# Reshaping a nanobody's interface with HapK

How can a nanobody grip a surface that mixes positive charge with nonpolar patches? This site on the REDY-like protein HapK, from Sphingomonadaceae, sets an arginine-rich helix beside a strand. Burying charged and polar groups costs hydration, while covering nonpolar ones requires a matching shape.

Target sequence: MARFHIVFNTAAKPGRGEEYSEWCRVQHFPDIMRVPGLVSAKRFKVMGKGGEDQDRFVAILEVECDDPRDVMREIGRRNGTPEMPGSDCYDPASVTVTFTELEGEWNAAA

Starting nanobody: QVQLVESGGGLVQAGGSLRLSCAASGANIRYFVMTWFRQAPGKEREFVAAVDRAGRKTTYLPSVKGRFTISRDNAKNTVYLQMSSLKPEDTAVYYCGGSFFPDSRNPDDILYWGQGTQVTVSS

Predicted starting complex, target first:
């Protein structure tokens, strides 16, 4: 087994950023964390150049598995089912996915 | 279980047309980039076409561009491949696939595969 990060970049539909974040908090991310291989998840708001809200978000899923595509396959199977209900608040076409493998880790404290 | 089921294959003369369908169950295709691949006897599985989640961006194998059109109907959970001006070299088993990657040209990036439908183009 190895450690990977699956990095998502997504967008809410215009003006629905708060709705998207609330759905993620109460529904979507709890469902994601039940998927085998999930270690942790962090979700970030993308900041605009002047600090303005962009209605765009980055999610970083830390997974431990043999192949991160298996974790994504299971998420894909669950999406839009009772196990992982969908939402109309974001546009699935906005989603990008990047697989990354842990190459090194450094901590400042110490 | 996720199932992708292809249909619409068959025997057609060169220059003819076929429309393949891929019906999905157990998953909602609106969340996937949908693809078609093909495999001729003794050859590796080859990318044919992909369509993004919105149905707006399409990508084609150069040798089929202008002759094949991929499309999707998310309401019917179905993806299509319209094939025109068919040539004997298009003879293959055609597979439907689903992926999360925008550019799903590598078979290893495909999360789900159909069982395939045979297309045979005779001279």
């Amino acid at each position: 087994m190895a450690r990977f990060h699956i990095v998502f970049n997504t967008a809410a539909k215009p003006g629905r950023g708060e709705e998207y974040s609330e759905w993620c908090r109460v529904q979507h991310f709890p469902d994601i964390m039940r998927v085998p291989g999930l270690v942790s998840a962090k979700r970030f708001k993308v900041m605009g150049k002047g600090g303005e809200d962009q209605d765009r978000f980055v999610a970083i899923l830390e997974v431990e598995c043999d192949d991160p595509r298996d974790v994504m396959r299971e998420i894909g199977r669950r999406n839009g089912t009772p196990e992982m209900p969908g939402s109309d608040c974001y546009d699935p076409a906005s989603v990008t996915v990047t697989f990354t493998e842990l190459e090194g880790e450094w901590n400042a404290a110490a | 279980q996720v199932q992708l089921v292809e249909s619409g294959g068959g025997l057609v003369q060169a220059g003819g047309s076929l429309r393949l369908s891929c019906a999905a169950s157990g998953a909602n295709i609106r969340y996937f980039v949908m693809t078609w691949f093909r495999q001729a006897p003794g050859k590796e599985r080859e990318f044919v076409a992909a369509v993004d989640r919105a149905g707006r961006k399409t990508t084609y194998l150069p040798s089929v561009k202008g002759r094949f059109t991929i499309s999707r109907d998310n309401a019917k959970n179905t993806v299509y491949l319209q094939m025109s001006s068919l040539k004997p070299e298009d003879t293959a088993v055609y597979y439907c696939g689903g992926s999360f990657f925008p550019d799903s040209r590598n078979p290893d990036d495909i999360l789900y595969w159909g069982q395939g439908t045979q297309v045979t183009v005779s001279s």

All structures and binding outcomes here are computational estimates, and none has been measured. Numbering is sequential along each chain, without an antibody scheme. Each trial makes substitutions in the nanobody and is compared with the template, the best design so far.

## 1. What does p.Ala27Asn + p.Phe101Met do in CDR1 and CDR3?

Result: The pair is predicted to be neutral and is not kept. Met101 covers target Phe99 as phenylalanine did, suggesting that an aromatic ring is dispensable here. Position 27 stays peripheral, grazing target Asn79 instead of Gly76. Binder Val2 and Phe32 lose their packing on target Arg77 and Gly76, respectively.

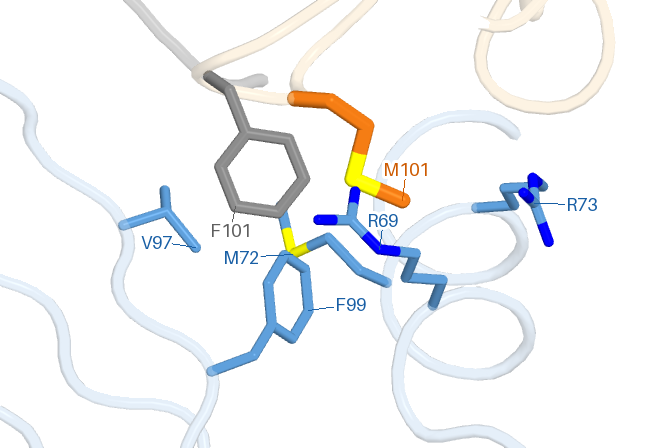
Substitution p.Phe101Met near target Val97 and Phe99, with the old side chain gray, the new one orange and target residues blue. Each close-up shows one of several predicted models, with close polar atoms joined by dashes; only those that persist from model to model count as bonds in the text.

## 2. How does p.Tyr31Leu + p.Phe100Tyr fare?

Result: Predicted affinity falls, and the model cannot place the nanobody reliably. In the template, CDR1's Tyr31 lies against target Asn79 and Gly80, and CDR3's Phe100 against Met72 and Gly76. A new hydroxyl may suit the latter nonpolar patch poorly, but either substitution could be responsible.

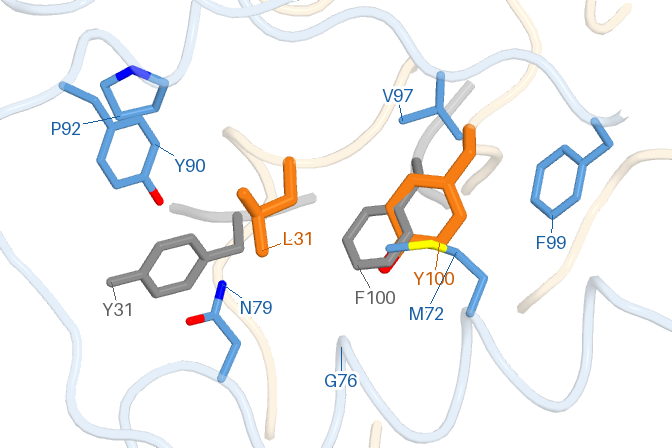
Substitutions p.Tyr31Leu + p.Phe100Tyr near target Met72, Gly76 and Asn79.

## 3. What follows from p.Phe32Met + p.Phe100Gly?

Result: This variant is predicted to bind more weakly, with no dependable docking arrangement. Both original rings rest on target Gly76. Glycine offers no side chain to cover neighbouring target Met72 and may loosen CDR3, although its effect cannot be separated from that of Met32.

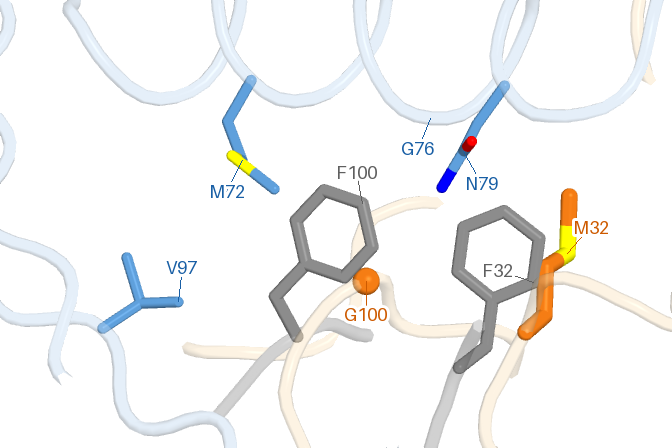
Substitutions p.Phe32Met + p.Phe100Gly near target Met72 and Gly76.

## 4. What happens with p.Tyr31Phe + p.Phe100Tyr?

Result: The variant scores below the template, and its placement is uncertain. Position 31 keeps its ring this time, losing only the hydroxyl. Tyr100 is shared with trial 2, making it a suspect, though it is never tested alone.

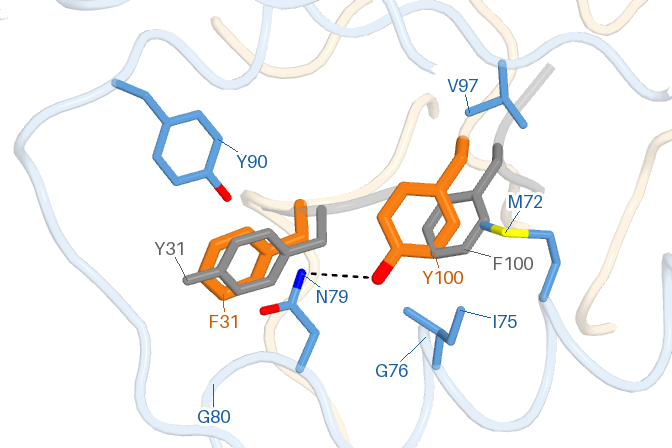
Substitutions p.Tyr31Phe + p.Phe100Tyr near target Met72, Gly76, Asn79 and Gly80.

## 5. How does the interface respond to p.Gly26Tyr + p.Asp108Glu?

Result: Predicted affinity is about level, so the template stays. Tyr26 in CDR1 only brushes target Arg77, as glycine did. In CDR3, Glu108 keeps the negative charge but loses the backbone hydrogen bond to target Arg69, apparently at little net cost.

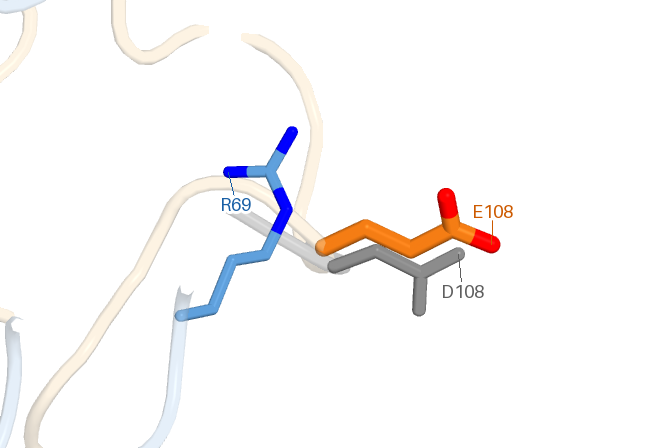
Substitution p.Asp108Glu beside target Arg69.

## 6. What does the charge reversal p.Asp108Lys do?

Result: It is predicted to be neutral and is set aside. Lysine might be expected to repel target Arg69, yet the hydrogen bond persists. That bond uses backbone, which may explain why the side chain's charge matters little in this pose.

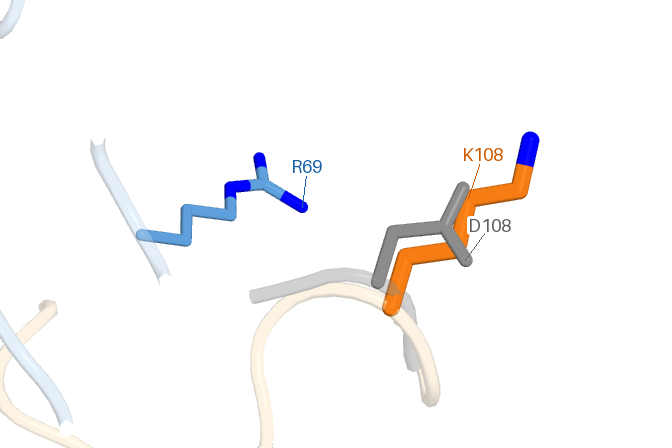
Substitution p.Asp108Lys beside target Arg69.

## 7. What comes of p.Phe100Met + p.Phe101Ala in CDR3?

Result: The modelled interface improves, and this variant becomes the template. Met100 retains contact with target Met72 and trades Gly76 for Val97, where it adds a backbone-to-backbone hydrogen bond. Ala101 gives up target Phe99 and merely grazes Val97. Replacing bulky rings plausibly lets the loop approach the strand, but the credit belongs to the pair.

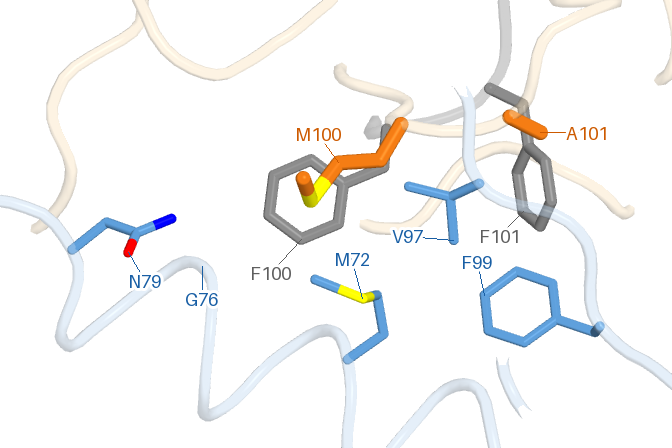
Substitutions p.Phe100Met + p.Phe101Ala near target Met72, Val97 and Phe99.

## 8. What is the effect of p.Ala54Ile + p.Leu111Phe?

Result: The pair is predicted to be deleterious. Ile54 in CDR2 turns a faint contact with target Ala93 into packing on Pro92 and Ala93. Phe111 in CDR3 preserves leucine's contacts with target Arg69, Met72 and Arg73, and binder Pro102 reaches target Phe99. However, binder Asp108 loses its backbone hydrogen bond to Arg69, perhaps because the extra bulk displaces the loop.

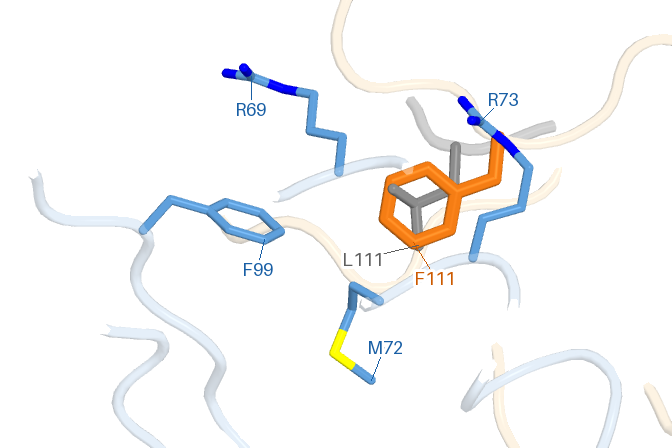
Substitution p.Leu111Phe among target Arg69, Met72, Arg73 and Phe99.

## 9. Where does p.Arg53Lys + p.Ala101Phe lead?

Result: Predicted affinity drops. In CDR2, Arg53 packs against target Pro92 and Val95 and hydrogen-bonds to the Val95 backbone. The shorter lysine bonds to the Pro92 backbone instead, lying against Pro92 and Ala93. The restored Phe101 covers target Val97 and Phe99, while binder Leu111 loses target Met72. Either rearrangement could outweigh the added packing.

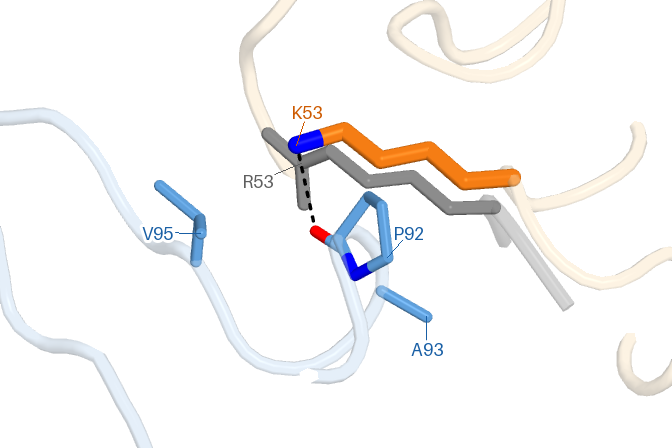
Substitution p.Arg53Lys near target Pro92, Ala93 and Val95.

## 10. What about p.Arg53His + p.Tyr112Val?

Result: The modelled interface deteriorates. His53 rests on target Pro92 and Ala93 without arginine's hydrogen bond to Val95. In CDR3, Tyr112 lay against target Arg73 and bonded to its backbone, whereas valine makes no lasting contact. Both replacements probably lack the necessary reach.

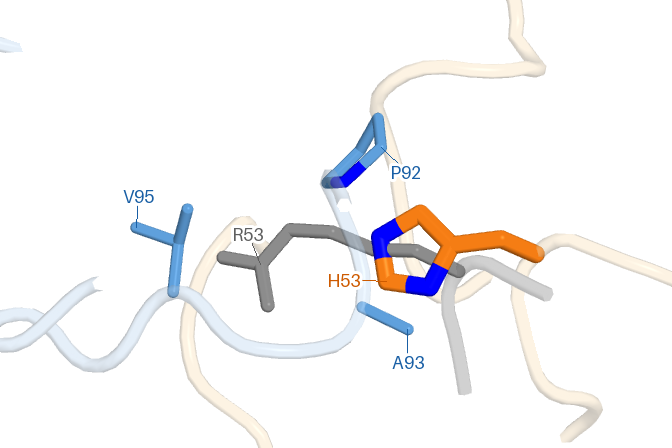
Substitution p.Arg53His near target Pro92, Ala93 and Val95.

## 11. How does p.Ala27His + p.Pro102Asp compare?

Result: It scores below the template. His27 remains marginal, skimming target Gly76 but no longer Arg77. Pro102 in CDR3 packed against target Thr96 and Val97, and aspartate keeps only Thr96. Exchanging a rigid, nonpolar ring for a charge beside valine is a plausible cause.

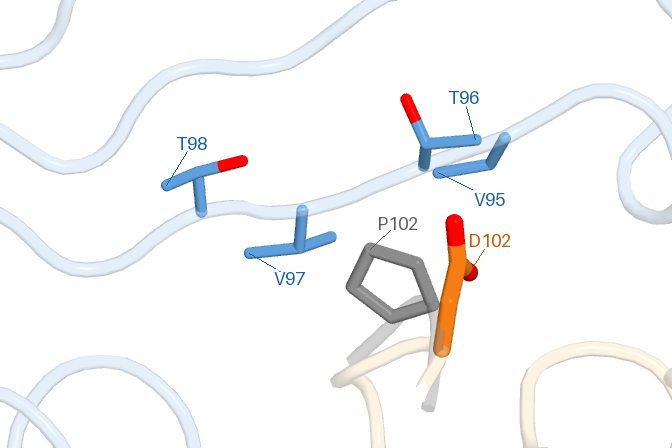
Substitution p.Pro102Asp beside target Thr96 and Val97.

## 12. What does p.Asp109Glu + p.Leu111Arg do in CDR3?

Result: Predicted affinity falls sharply, and no reliable complex emerges. Asp109 only grazed target Arg69, but Leu111 nestled among Arg69, Met72 and Arg73. Arginine there would put positive charge between positive neighbours, a likely penalty, though Glu109 may contribute.

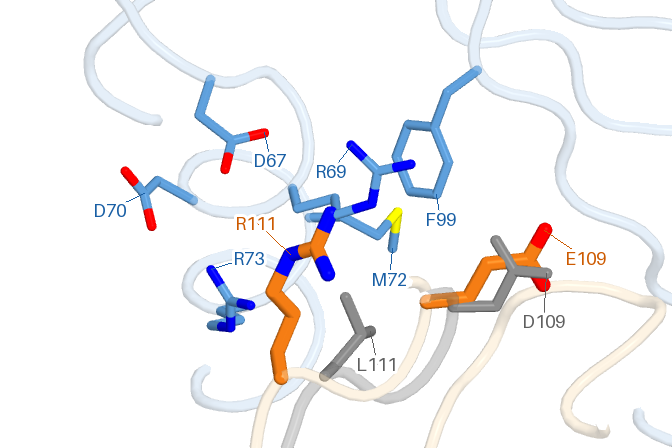
Substitutions p.Asp109Glu + p.Leu111Arg, laid onto the template's pose near target Arg69, Met72 and Arg73.

## 13. How does p.Gly26Trp fare in CDR1?

Result: The variant is predicted to bind more weakly. Tryptophan, like glycine, scarcely meets target Arg77, so the contacts do not explain the decline. Tyrosine was tolerated here in trial 5, which argues against a strict need for glycine.

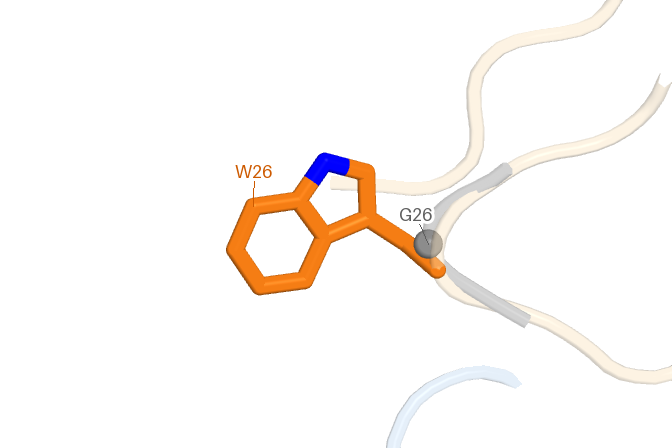
Substitution p.Gly26Trp, with no target residue close enough to be drawn.

## 14. What follows from p.Tyr31Phe + p.Tyr112Leu?

Result: This pair scores far below the template and cannot be docked with confidence. Position 31, beside target Asn79 and Gly80, loses its hydroxyl. Leucine at 112 lacks both the ring and the hydroxyl that tyrosine offers target Arg73. Together with trial 10, this suggests that Tyr112 matters, although neither trial isolates it.

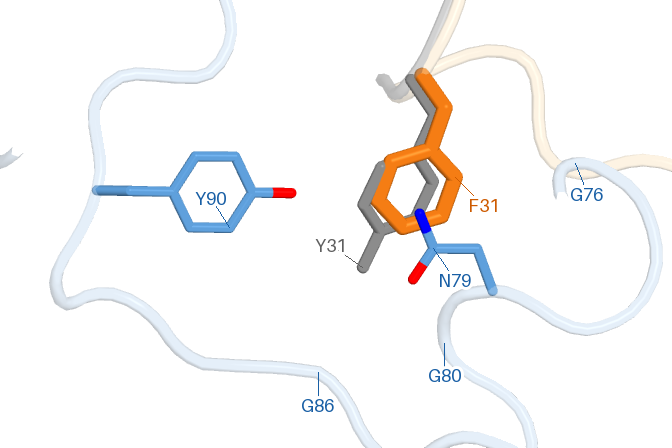
Substitution p.Tyr31Phe near target Gly76, Asn79 and Gly80.

## 15. What is the effect of p.Asp109Gln in CDR3?

Result: The variant is predicted to bind much more tightly and becomes the template. Where aspartate only brushed target Arg69, glutamine packs against target Phe99 and hydrogen-bonds to its backbone. A longer, uncharged amide, able to donate as well as accept hydrogen bonds, appears well suited to this strand.

The pose also shifts. Binder Asp108 gains a salt bridge to target Arg69, and Met100 reaches target Val95. Binder Tyr31 moves from target Asn79 and Gly80 to Pro92, while framework Val2 leaves target Arg77.

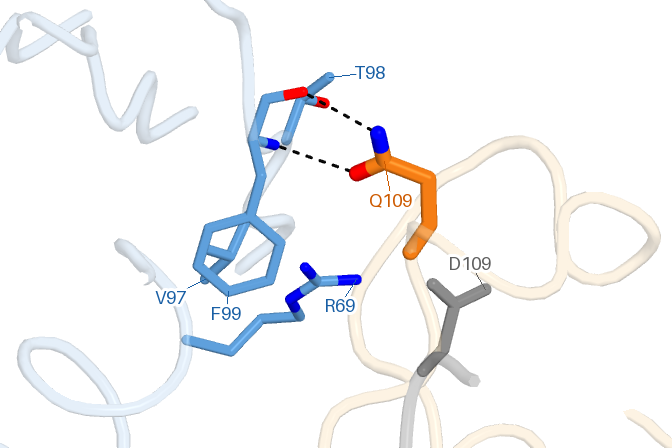
Substitution p.Asp109Gln near target Arg69 and Phe99.

## 16. What happens with p.Leu111Gln?

Result: The substitution is predicted to be strongly deleterious, leaving no trustworthy pose. Leu111 now sits among target Arg69, Met72, Arg73 and Phe99, with a backbone hydrogen bond to Arg73. Glutamine is similar in size but polar, so this single change suggests that the pocket needs a hydrophobic occupant.

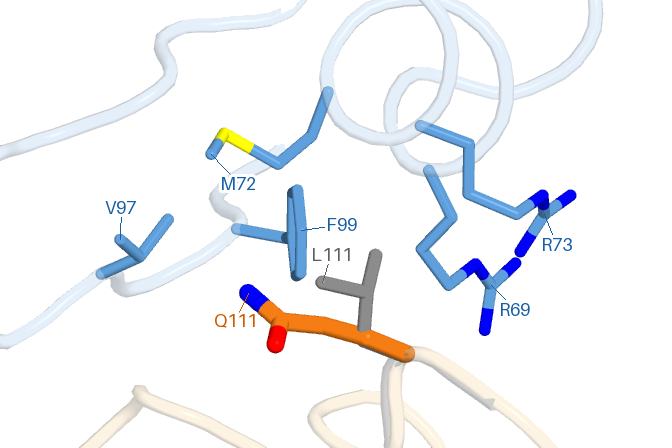
Substitution p.Leu111Gln, laid onto the template's pose among target Arg69, Met72, Arg73 and Phe99.

## 17. What does p.Tyr31Phe do on its own?

Result: Predicted affinity is essentially unchanged, and the template stays. Either ring packs against target Pro92, so the hydroxyl seems dispensable. Because the pose has shifted, this does not settle the substitution's role in trials 4 and 14.

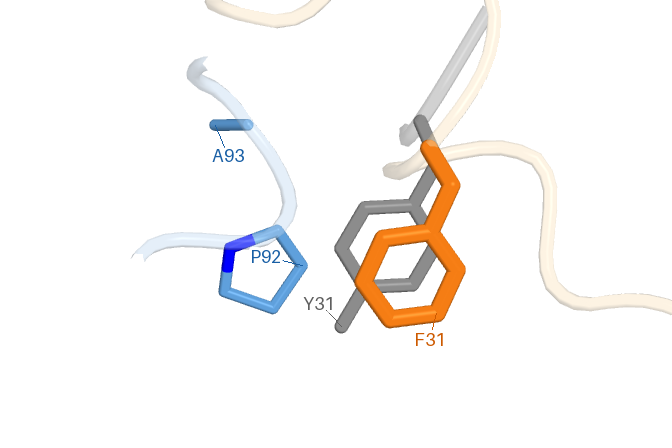
Substitution p.Tyr31Phe near target Pro92 and Ala93.

## 18. How does p.Tyr31Asp + p.Leu111Ile compare?

Result: Predicted affinity rises, and both substitutions are kept. Asp31 only grazes target Pro92. Ile111 keeps the packing on target Met72 and Phe99 and the backbone hydrogen bond to Arg73, but no longer packs against Arg69 or Arg73. Binder Met100 loses target Val95. Isoleucine preserves the pocket's nonpolar filling, yet these contacts neither explain the gain nor show which substitution supplies it.

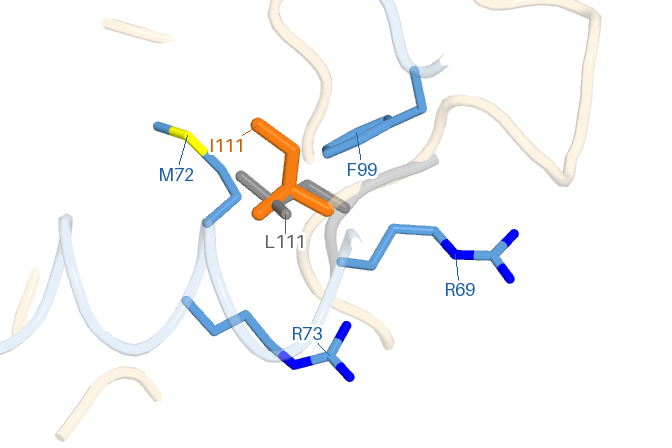
Substitution p.Leu111Ile among target Arg69, Met72, Arg73 and Phe99.

## What does this target want from a binder?

The best design is the variant from trial 18, carrying p.Tyr31Asp + p.Phe100Met + p.Phe101Ala + p.Asp109Gln + p.Leu111Ile. It is predicted to bind far more tightly than the starting nanobody, with a confidently modelled interface.

Final nanobody: QVQLVESGGGLVQAGGSLRLSCAASGANIRDFVMTWFRQAPGKEREFVAAVDRAGRKTTYLPSVKGRFTISRDNAKNTVYLQMSSLKPEDTAVYYCGGSMAPDSRNPDQIIYWGQGTQVTVSS

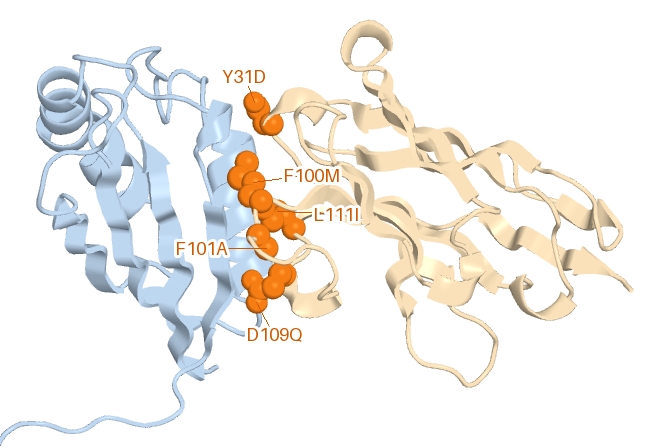
The final complex, with the target pale blue, the binder pale orange and side chains that differ from the start as orange spheres.

The predictions favor a CDR3 that joins the target's helix to its strand. Along the strand, they favor flexible, nonpolar Met100 paired with small Ala101, allowing backbone bonding to target Val97, and Pro102 against target Thr96. The clearest single gain comes from the neutral amide of Gln109 at target Phe99.

Toward the helix, they favor an aliphatic residue at 111 against target Met72 and Phe99, and aromatic Tyr112 against target Arg73. Asp108 pairs with target Arg69, although its charge appeared unimportant before the pose shifted. In CDR2, the long side chain of Arg53 reaches the backbone of target Val95.

The predictions disfavor a polar residue at 111 and tryptophan at 26. On evidence from paired substitutions only, they also discourage arginine or phenylalanine at 111, tyrosine or glycine at 100, aspartate at 102, and shorter side chains at 53 or 112.